# Shaping a nanobody against thioredoxin

A tryptophan sits just ahead of the active-site cysteines of thioredoxin, the small redox protein that is the target here. No assay stands behind what follows: the structures and all effects on binding are computed predictions.

Target sequence: MSVIEIKTKSDFDTLIKKTPFVAVQAHATWCGPCKAISPMFNKHAASLAIENTYAFARFDTDEVPDLAQEFGIRSIPAFFLFENGEKTSNLSGANPPALKKAVESLSEKAKAEGGKISTNEEF

Starting nanobody (VHH) binder: QLQLVESGGGLVQAGGSMRLSCAASGSIIGYRMGWHRQAPGKQRELVAAIEGGKLKYDDSVKGRFTISRDNTKNTVYLQMNSLKVEDTAVYYCARVDYILYGAYFYWGQGTQVTVSS

Structure prediction before any mutation:
């Protein structure tokens, strides 16, 4: 699955409301380090995203400045991890090992959540 | 540490002109400098940026606004001509520092521009 392009704050709010796990990249088109890490973020989305469970998204801080302000962005690239609509961690900078570790850790939680559908055993 | 101080805002009639200044407490040479604005009830948006010899303008201000710099005074300017009521906003100066593996933003406190009809 591909990275979702967030064009408005409302798009983002809808996404985290309906999706238990979300990884978000904040970037800008003029930002060299953002360009360097974005292909890796794209590859993680392709390998780790789970329909309706674990989404990968990106927004441009110049195009969605209210979201950037809400996240308190002081530097880019920045990455934010959400669990059930709440921000649980963040990362700053183009750091491939740290990004990989963070998105894979969230993937393990997403896989466990996907496996917990059998609570209907009570008849 | 770094301080950015905007000045030159105020009240102006539609069709008028105004020049904003952003005085930096340190060097602006080699940094991306920009003007952003935030109107009441709206999101902050990029207006203009200058990085080296490259200029960027929002489509809504092209041909009306000009960003420039004076490196000897560590000052960035925004010349605003043919002002419209929709240009009413708080205008913020920004400096982008490229750090190891990232880009860090410094912001000023803003200056109010009010365009009356």
């Amino acid at each position: 699955m591909s990275v979702i392009e967030i064009k408005t704050k409302s798009d983002f709010d809808t996404l985290i409301k309906k999706t238990p796990f979300v990884a978000v990249q904040a970037h800008a088109t003029w930002c060299g380090p953002c360009k360097a890490i974005s292909p890796m973020f794209n590859k993680h989305a392709a390998s780790l995203a789970i329909e309706n469970t674990y989404a990968f998204a990106r927004f441009d801080t110049d195009e969605v400045p209210d979201l950037a302000q809400e996240f308190g962005i002081r530097s880019i690239p920045a990455f934010f991890l959400f669990e059930n609509g709440e921000k649980t961690s963040n990362l700053s900078g183009a750091n491939p090992p740290a990004l990989k570790k963070a998105v894979e850790s969230l993937s393990e939680k997403a896989k466990a959540e996907g496996g917990k559908i059998s609570t209907n055993e009570e008849f | 540490q770094l301080q950015l101080v905007e000045s030159g805002g105020g009240l102006v009639q539609a069709g008028g002109s105004m020049r904003l200044s952003c005085a930096a407490s340190g060097s602006i040479i080699g940094y991306r400098m920009g003007w952003h604005r935030q109107a009441p009830g709206k999101q902050r948006e990029l207006v203009a940026a200058i990085e080296g010899g490259k200029l960027k303008y929002d489509d809504s201000v092209k041909g009306r606004f000009t960003i420039s710099r004076d490196n000897t005074k560590n000052t960035v300017y925004l010349q605003m001509n043919s002002l419209k009521v929709e240009d009413t906003a708080v205008y913020y100066c920004a400096r982008v520092d490229y750090i190891l593996y990232g880009a860090y933003f410094y912001w000023g406190q803003g200056t109010q521009v009010t365009v009356s009809s």

Numbering runs sequentially along each chain, without an antibody scheme. At the start, target Trp30 touches binder Arg32 in the CDR1 loop and Val96, Tyr98, Ala103 and Phe105 in CDR3. Backbone hydrogen bonds join binder Tyr101, Ala103 and Phe105 to target Ala94, Ile76 and Arg74, respectively. Each trial edits the best design so far, called the baseline, and is compared with it.

## The middle of CDR3

Q: In trial 1, what does p.Gly102Arg do for the binder?

A: It is predicted to be strongly advantageous and enters the baseline. Glycine only grazes target Pro33, Ile76 and Pro77, whereas arginine lies against target Ser75 and Ser92 and hydrogen-bonds to the latter. The gain may come from having a side chain to cover this surface, or from a less flexible loop.

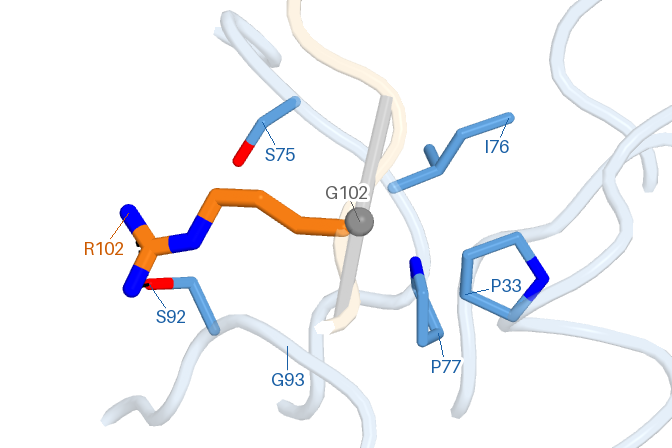
Binder p.Gly102Arg near target Ser75 and Ser92, with the old residue gray, the new side chain orange and target residues blue. Here and below, any dashes link polar atoms that lie close in one sampled model; a bond that most other predictions lack is treated as absent in the text.

Q: How does the slightly larger side chain of p.Ala103Val fare in trial 2?

A: The edit is predicted to be severely damaging. Binder Ala103 rests on target Trp30 while its backbone bonds to target Ile76. The variant has no reliable modelled placement, but a branched side chain plausibly crowds this close approach.

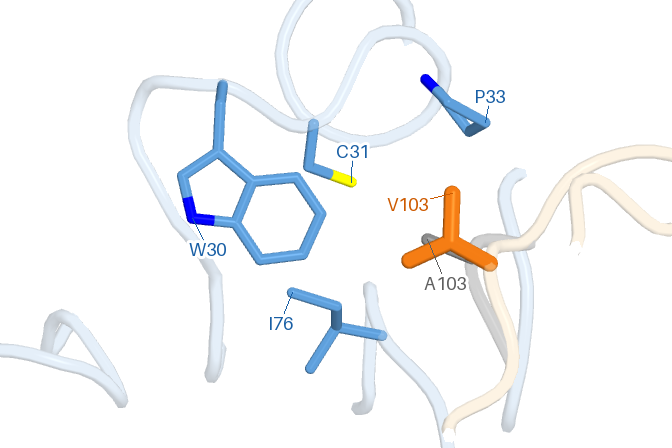
Binder p.Ala103Val beside target Trp30, Cys31, Pro33 and Ile76.

Q: What follows from p.Tyr98Ile/p.Ala103Asn in trial 3?

A: This pair is predicted to be highly damaging. In the baseline, both binder residues touch target Trp30, and the tyrosine also reaches target Pro33. The variant's contacts are uncertain, and neither edit can be blamed alone.

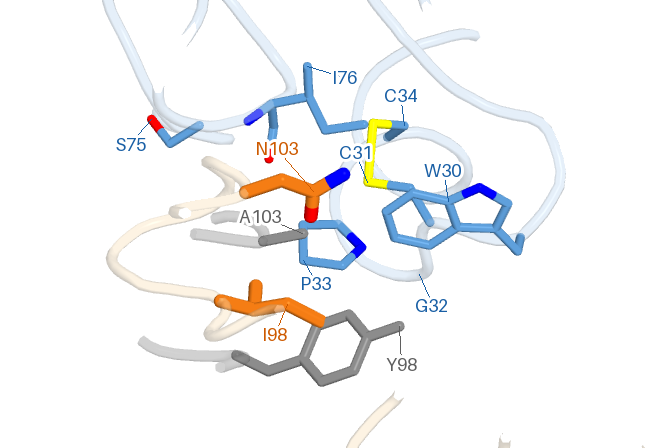
Binder p.Tyr98Ile/p.Ala103Asn, laid onto the baseline pose near target Trp30, Pro33 and Ile76.

Q: Trial 4 introduces an acid with p.Tyr104Glu. What is the effect?

A: Predicted to be advantageous, the edit is carried forward. Glutamate touches target Ser75, as the tyrosine does. Elsewhere, binder Gln43 gains a hydrogen bond to target Gln69 and binder Glu45 meets target Pro65, while binder Arg102 stops packing against target Ser92. The negative charge may suit nearby target Arg74, although no salt bridge appears.

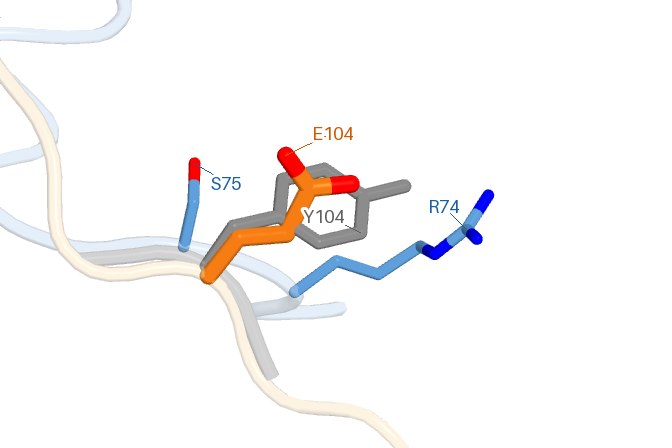
Binder p.Tyr104Glu with target Arg74 and Ser75.

## CDR1 and CDR3 around the target's tryptophan

Q: What happens when trial 5 enlarges two CDR3 residues with p.Val96Ile/p.Ala103Gln?

A: The combination is predicted to be very damaging. Both original side chains are compact and touch target Trp30, and the variant cannot be placed with confidence. Crowding is a reasonable guess, but the isoleucine's share is unknown.

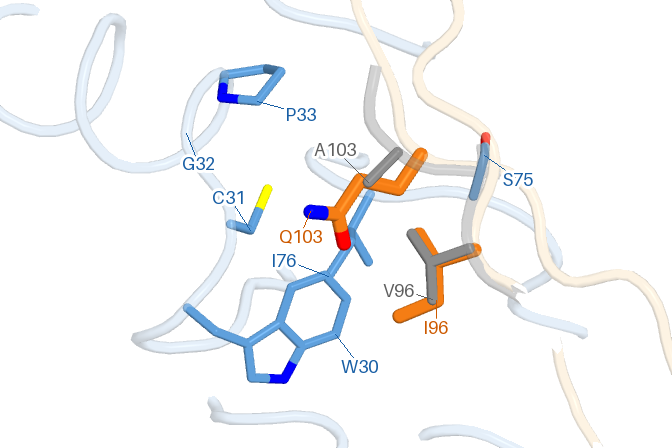
Binder p.Val96Ile/p.Ala103Gln, overlaid on the baseline pose by target Trp30, Ser75 and Ile76.

Q: Trial 6 edits CDR1 and CDR3 together. How does p.Arg32Thr/p.Tyr101Phe compare?

A: It is predicted to be severely damaging, and no dependable complex emerges. The pair shortens a binder side chain that lies against target Trp30 and removes a hydroxyl from the ring beside target Ala94. This trial alone cannot separate the two effects.

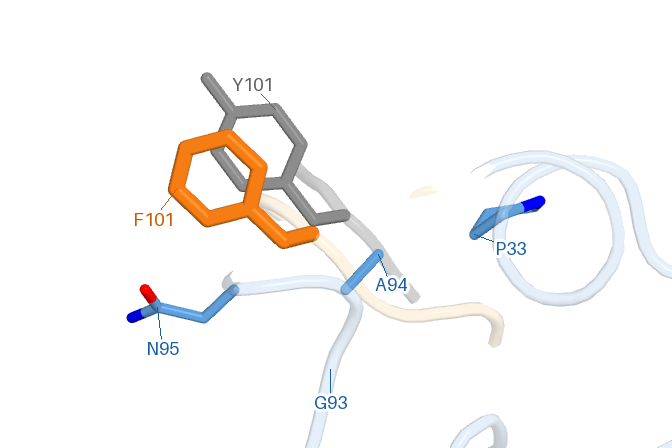
The binder's p.Tyr101Phe edit near target Pro33, Gly93, Ala94 and Asn95.

Q: In trial 7, p.Tyr98Met trades a ring for a flexible chain. What results?

A: On this baseline, the trade is predicted to be strongly damaging. Tyrosine touches target Trp30 and Pro33, while methionine keeps only the tryptophan. Losing the nonpolar contact with proline may contribute to the cost.

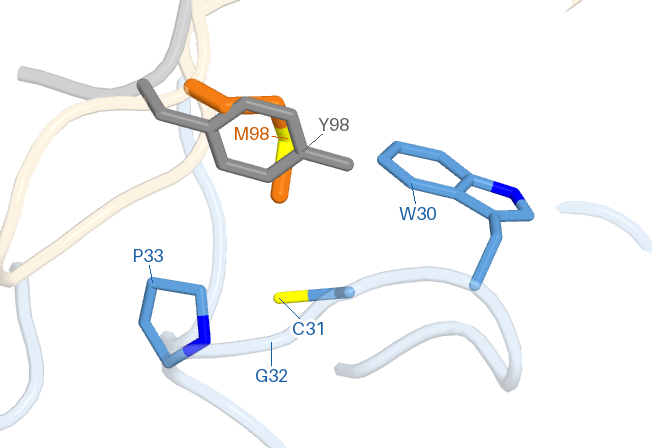
Binder p.Tyr98Met beside the target stretch from Trp30 to Pro33.

Q: What does p.Tyr101Phe do by itself in trial 8?

A: It is predicted to be tolerated, with essentially no change, so the baseline keeps tyrosine. Either residue contacts target Ala94 and forms the backbone hydrogen bond, which needs no hydroxyl. That points to p.Arg32Thr as the likely source of the damage in trial 6.

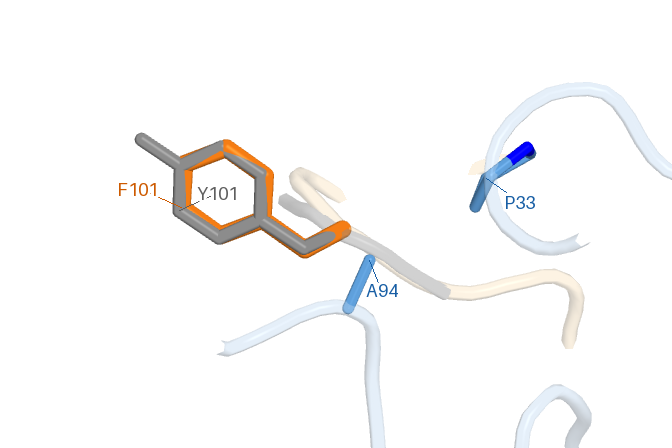
Binder p.Tyr101Phe with target Pro33 and Ala94.

Q: How does a larger aromatic group, p.Phe105Trp, fare in trial 9?

A: This edit is predicted to be advantageous and joins the baseline. Tryptophan preserves the contacts with target Trp30 and Ile76 and the backbone bond to target Arg74, and adds packing against target Arg74 and Ser75. Its broader ring system seems to span the two target loops more fully.

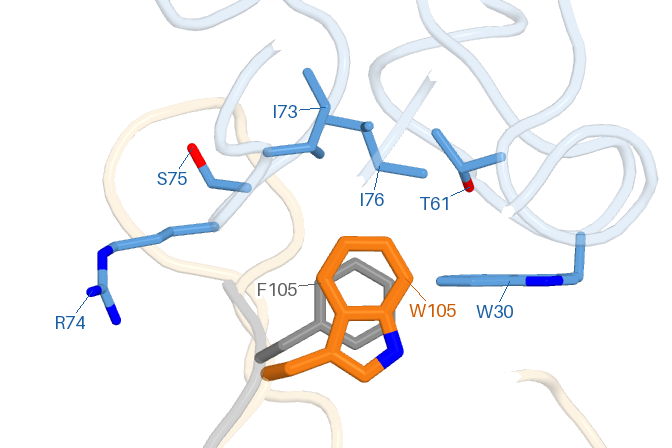
Binder p.Phe105Trp among target Trp30, Arg74, Ser75 and Ile76.

Q: What comes of p.Tyr98Ile/p.Trp105Tyr in trial 10?

A: Together they are predicted to be highly damaging. In this baseline, binder Tyr98 rests only on target Pro33, while binder Trp105 links target Trp30 to the loop carrying Ile76. Smaller replacements could weaken both patches, but without a trustworthy structure or either edit alone, the cause stays open.

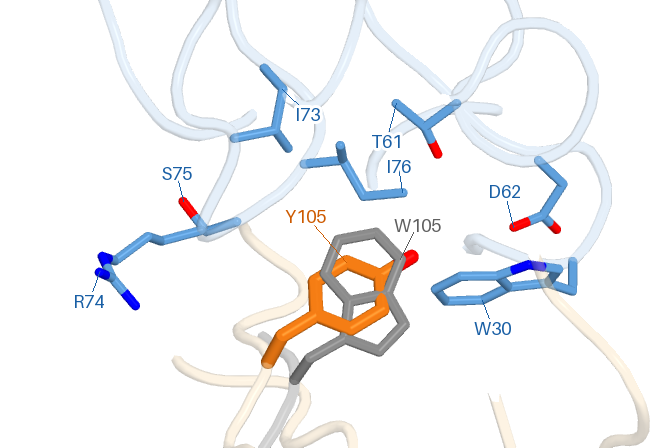
The binder's p.Trp105Tyr edit near target Trp30, Arg74 and Ile76.

Q: Trial 11 removes a CDR1 side chain through p.Arg32Gly. How does the binder respond?

A: The removal is predicted to be severely damaging, leaving the binding arrangement uncertain. Arginine offers target Trp30 a long chain and a flat, positively charged tip, both well suited to an aromatic ring. Glycine offers neither and may also loosen the loop.

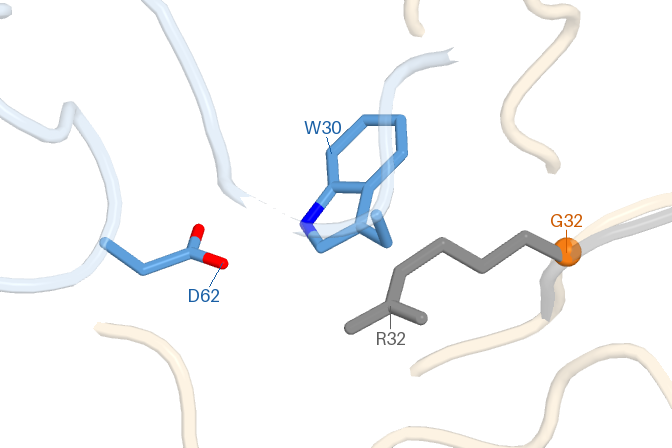
Binder p.Arg32Gly, placed on the baseline pose beside target Trp30 and Asp62.

## CDR3 along the active-site edge

Q: In trial 12, what is the effect of p.Tyr98Met/p.Ile99Asn?

A: The pair is predicted to be advantageous, and both edits are kept. Where tyrosine meets only target Pro33, methionine reaches target Trp30, Cys31 and Pro33. Binder Ile99 has no steady contact, and its replacement just brushes target Pro33. Meanwhile, binder Arg102 loses its packing against target Ser75.

Methionine covers more of the target than in trial 7, but the binder now has both Asn99 and Trp105. Either could help it settle, so the gain cannot be assigned to one edit.

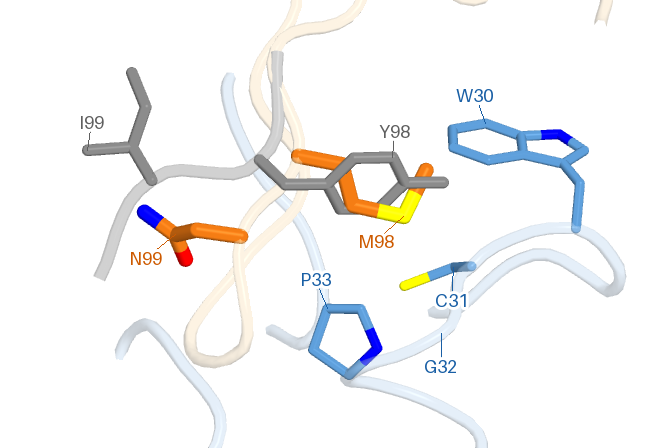
Binder p.Tyr98Met/p.Ile99Asn with target Trp30, Cys31, Gly32 and Pro33.

Q: What happens when p.Arg102Phe swaps a charge for a ring in trial 13?

A: The swap is predicted to be tolerated but neutral, and arginine stays. By now the arginine only skims the target around Ser75 and Ser92, while phenylalanine settles against target Ser75. Their similar showing suggests that positive charge is not essential here.

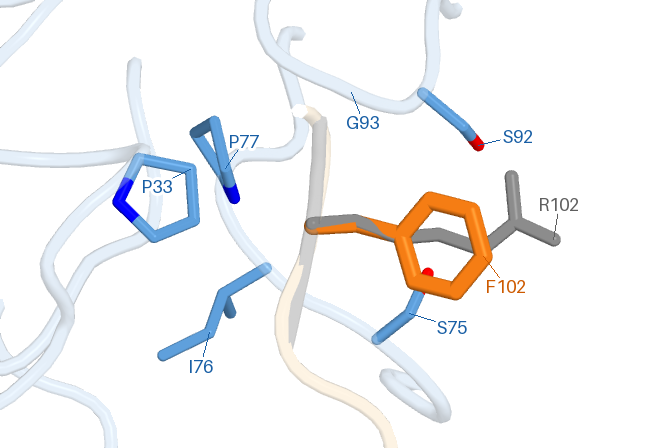
Binder p.Arg102Phe near target Ser75, Pro77 and Ser92.

## The pocket and rim beside target Trp30

Q: How does p.Ala103Phe fare in trial 14?

A: It is predicted to be very damaging, with no credible placement on the target. Although aromatic rings often pair well, alanine's position against target Trp30 probably leaves no room for one without disrupting the backbone bond to target Ile76.

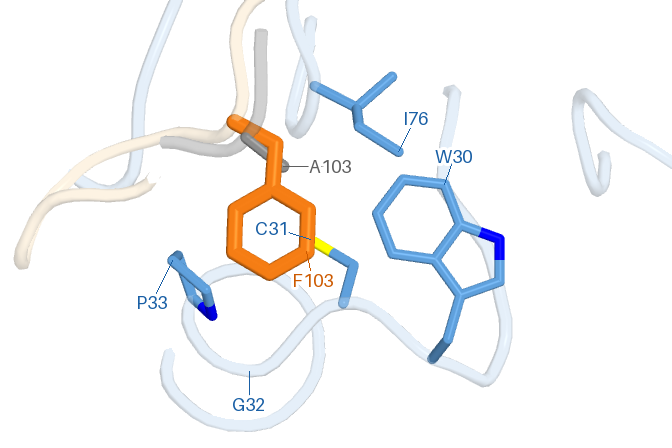
Binder p.Ala103Phe beside target Trp30, Pro33 and Ile76.

Q: And what of p.Ala103Arg in trial 15?

A: Arginine is also predicted to be severely damaging. What replaces alanine's contacts with target Trp30 and Ile76 cannot be modelled reliably. Every variant with a larger residue here, whether nonpolar, polar or charged, does badly, which suggests a limit on size.

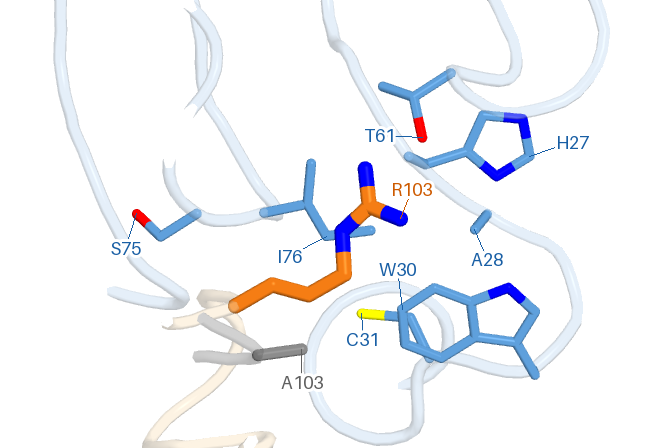
Binder p.Ala103Arg, superimposed on the baseline pose near target Trp30, Thr61 and Ile76.

Q: Trial 16 puts a hydrophobic residue in CDR1. What does p.Arg32Leu do?

A: The edit is predicted to be strongly damaging. Leucine still touches target Trp30, but the framework contacts shift: binder Lys56 gains a salt bridge to target Asp62, while binder Glu45 and Leu46 lose their packing against target Pro65 and Asp62, respectively. Merely touching the tryptophan seems insufficient, and arginine's reach or charge may matter.

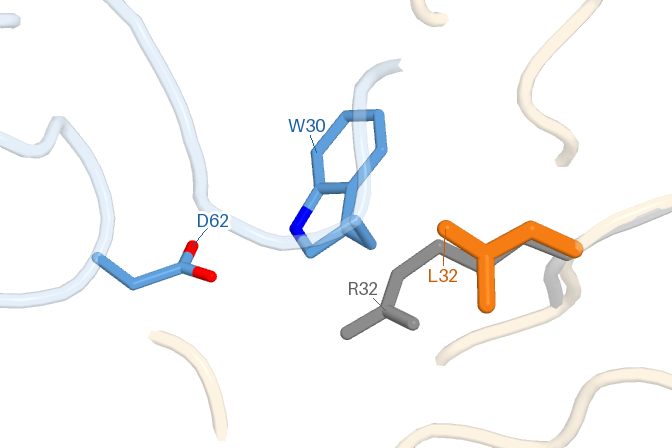
Binder p.Arg32Leu with target Trp30 and Asp62.

## The whole interface

The best design is the baseline from trial 12, carrying p.Tyr98Met/p.Ile99Asn/p.Gly102Arg/p.Tyr104Glu/p.Phe105Trp. Together these edits are predicted to be strongly advantageous over the start, and the interface is modelled with confidence.

Final sequence: QLQLVESGGGLVQAGGSMRLSCAASGSIIGYRMGWHRQAPGKQRELVAAIEGGKLKYDDSVKGRFTISRDNTKNTVYLQMNSLKVEDTAVYYCARVDMNLYRAEWYWGQGTQVTVSS

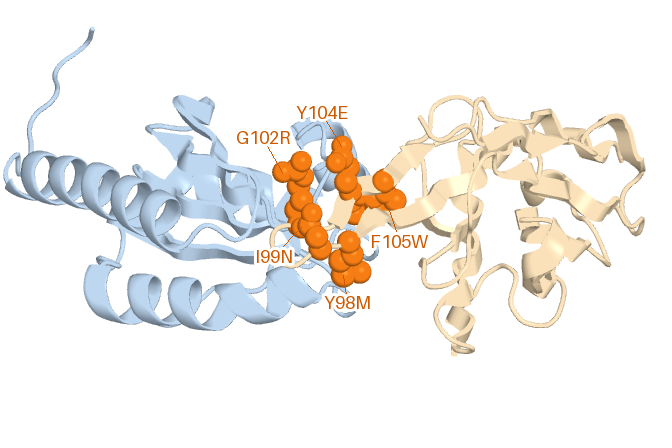
The final complex, with the target pale blue, the binder pale orange and side chains that differ from the start as orange spheres.

The predictions favor a binder that surrounds target Trp30 while keeping backbone hydrogen bonds to target Arg74, Ile76 and Ala94. On the binder, that means arginine at 32, a small alanine at 103 and a broad tryptophan at 105, alongside Val96, which is never edited alone. Binder position 98 appears to need a side chain that reaches target Pro33, and methionine is favored only in the company of binder Asn99 and Trp105.

Toward the edge, the predictions accept tyrosine or phenylalanine at binder 101 and arginine or phenylalanine at 102, and prefer glutamate to tyrosine at 104. Binder framework residues Gln43, Glu45 and Leu46 cover the target patch from Asp62 to Gln69. The binder choices they disfavor are glycine at 102, a shorter, uncharged residue at 32, and anything larger than alanine at 103.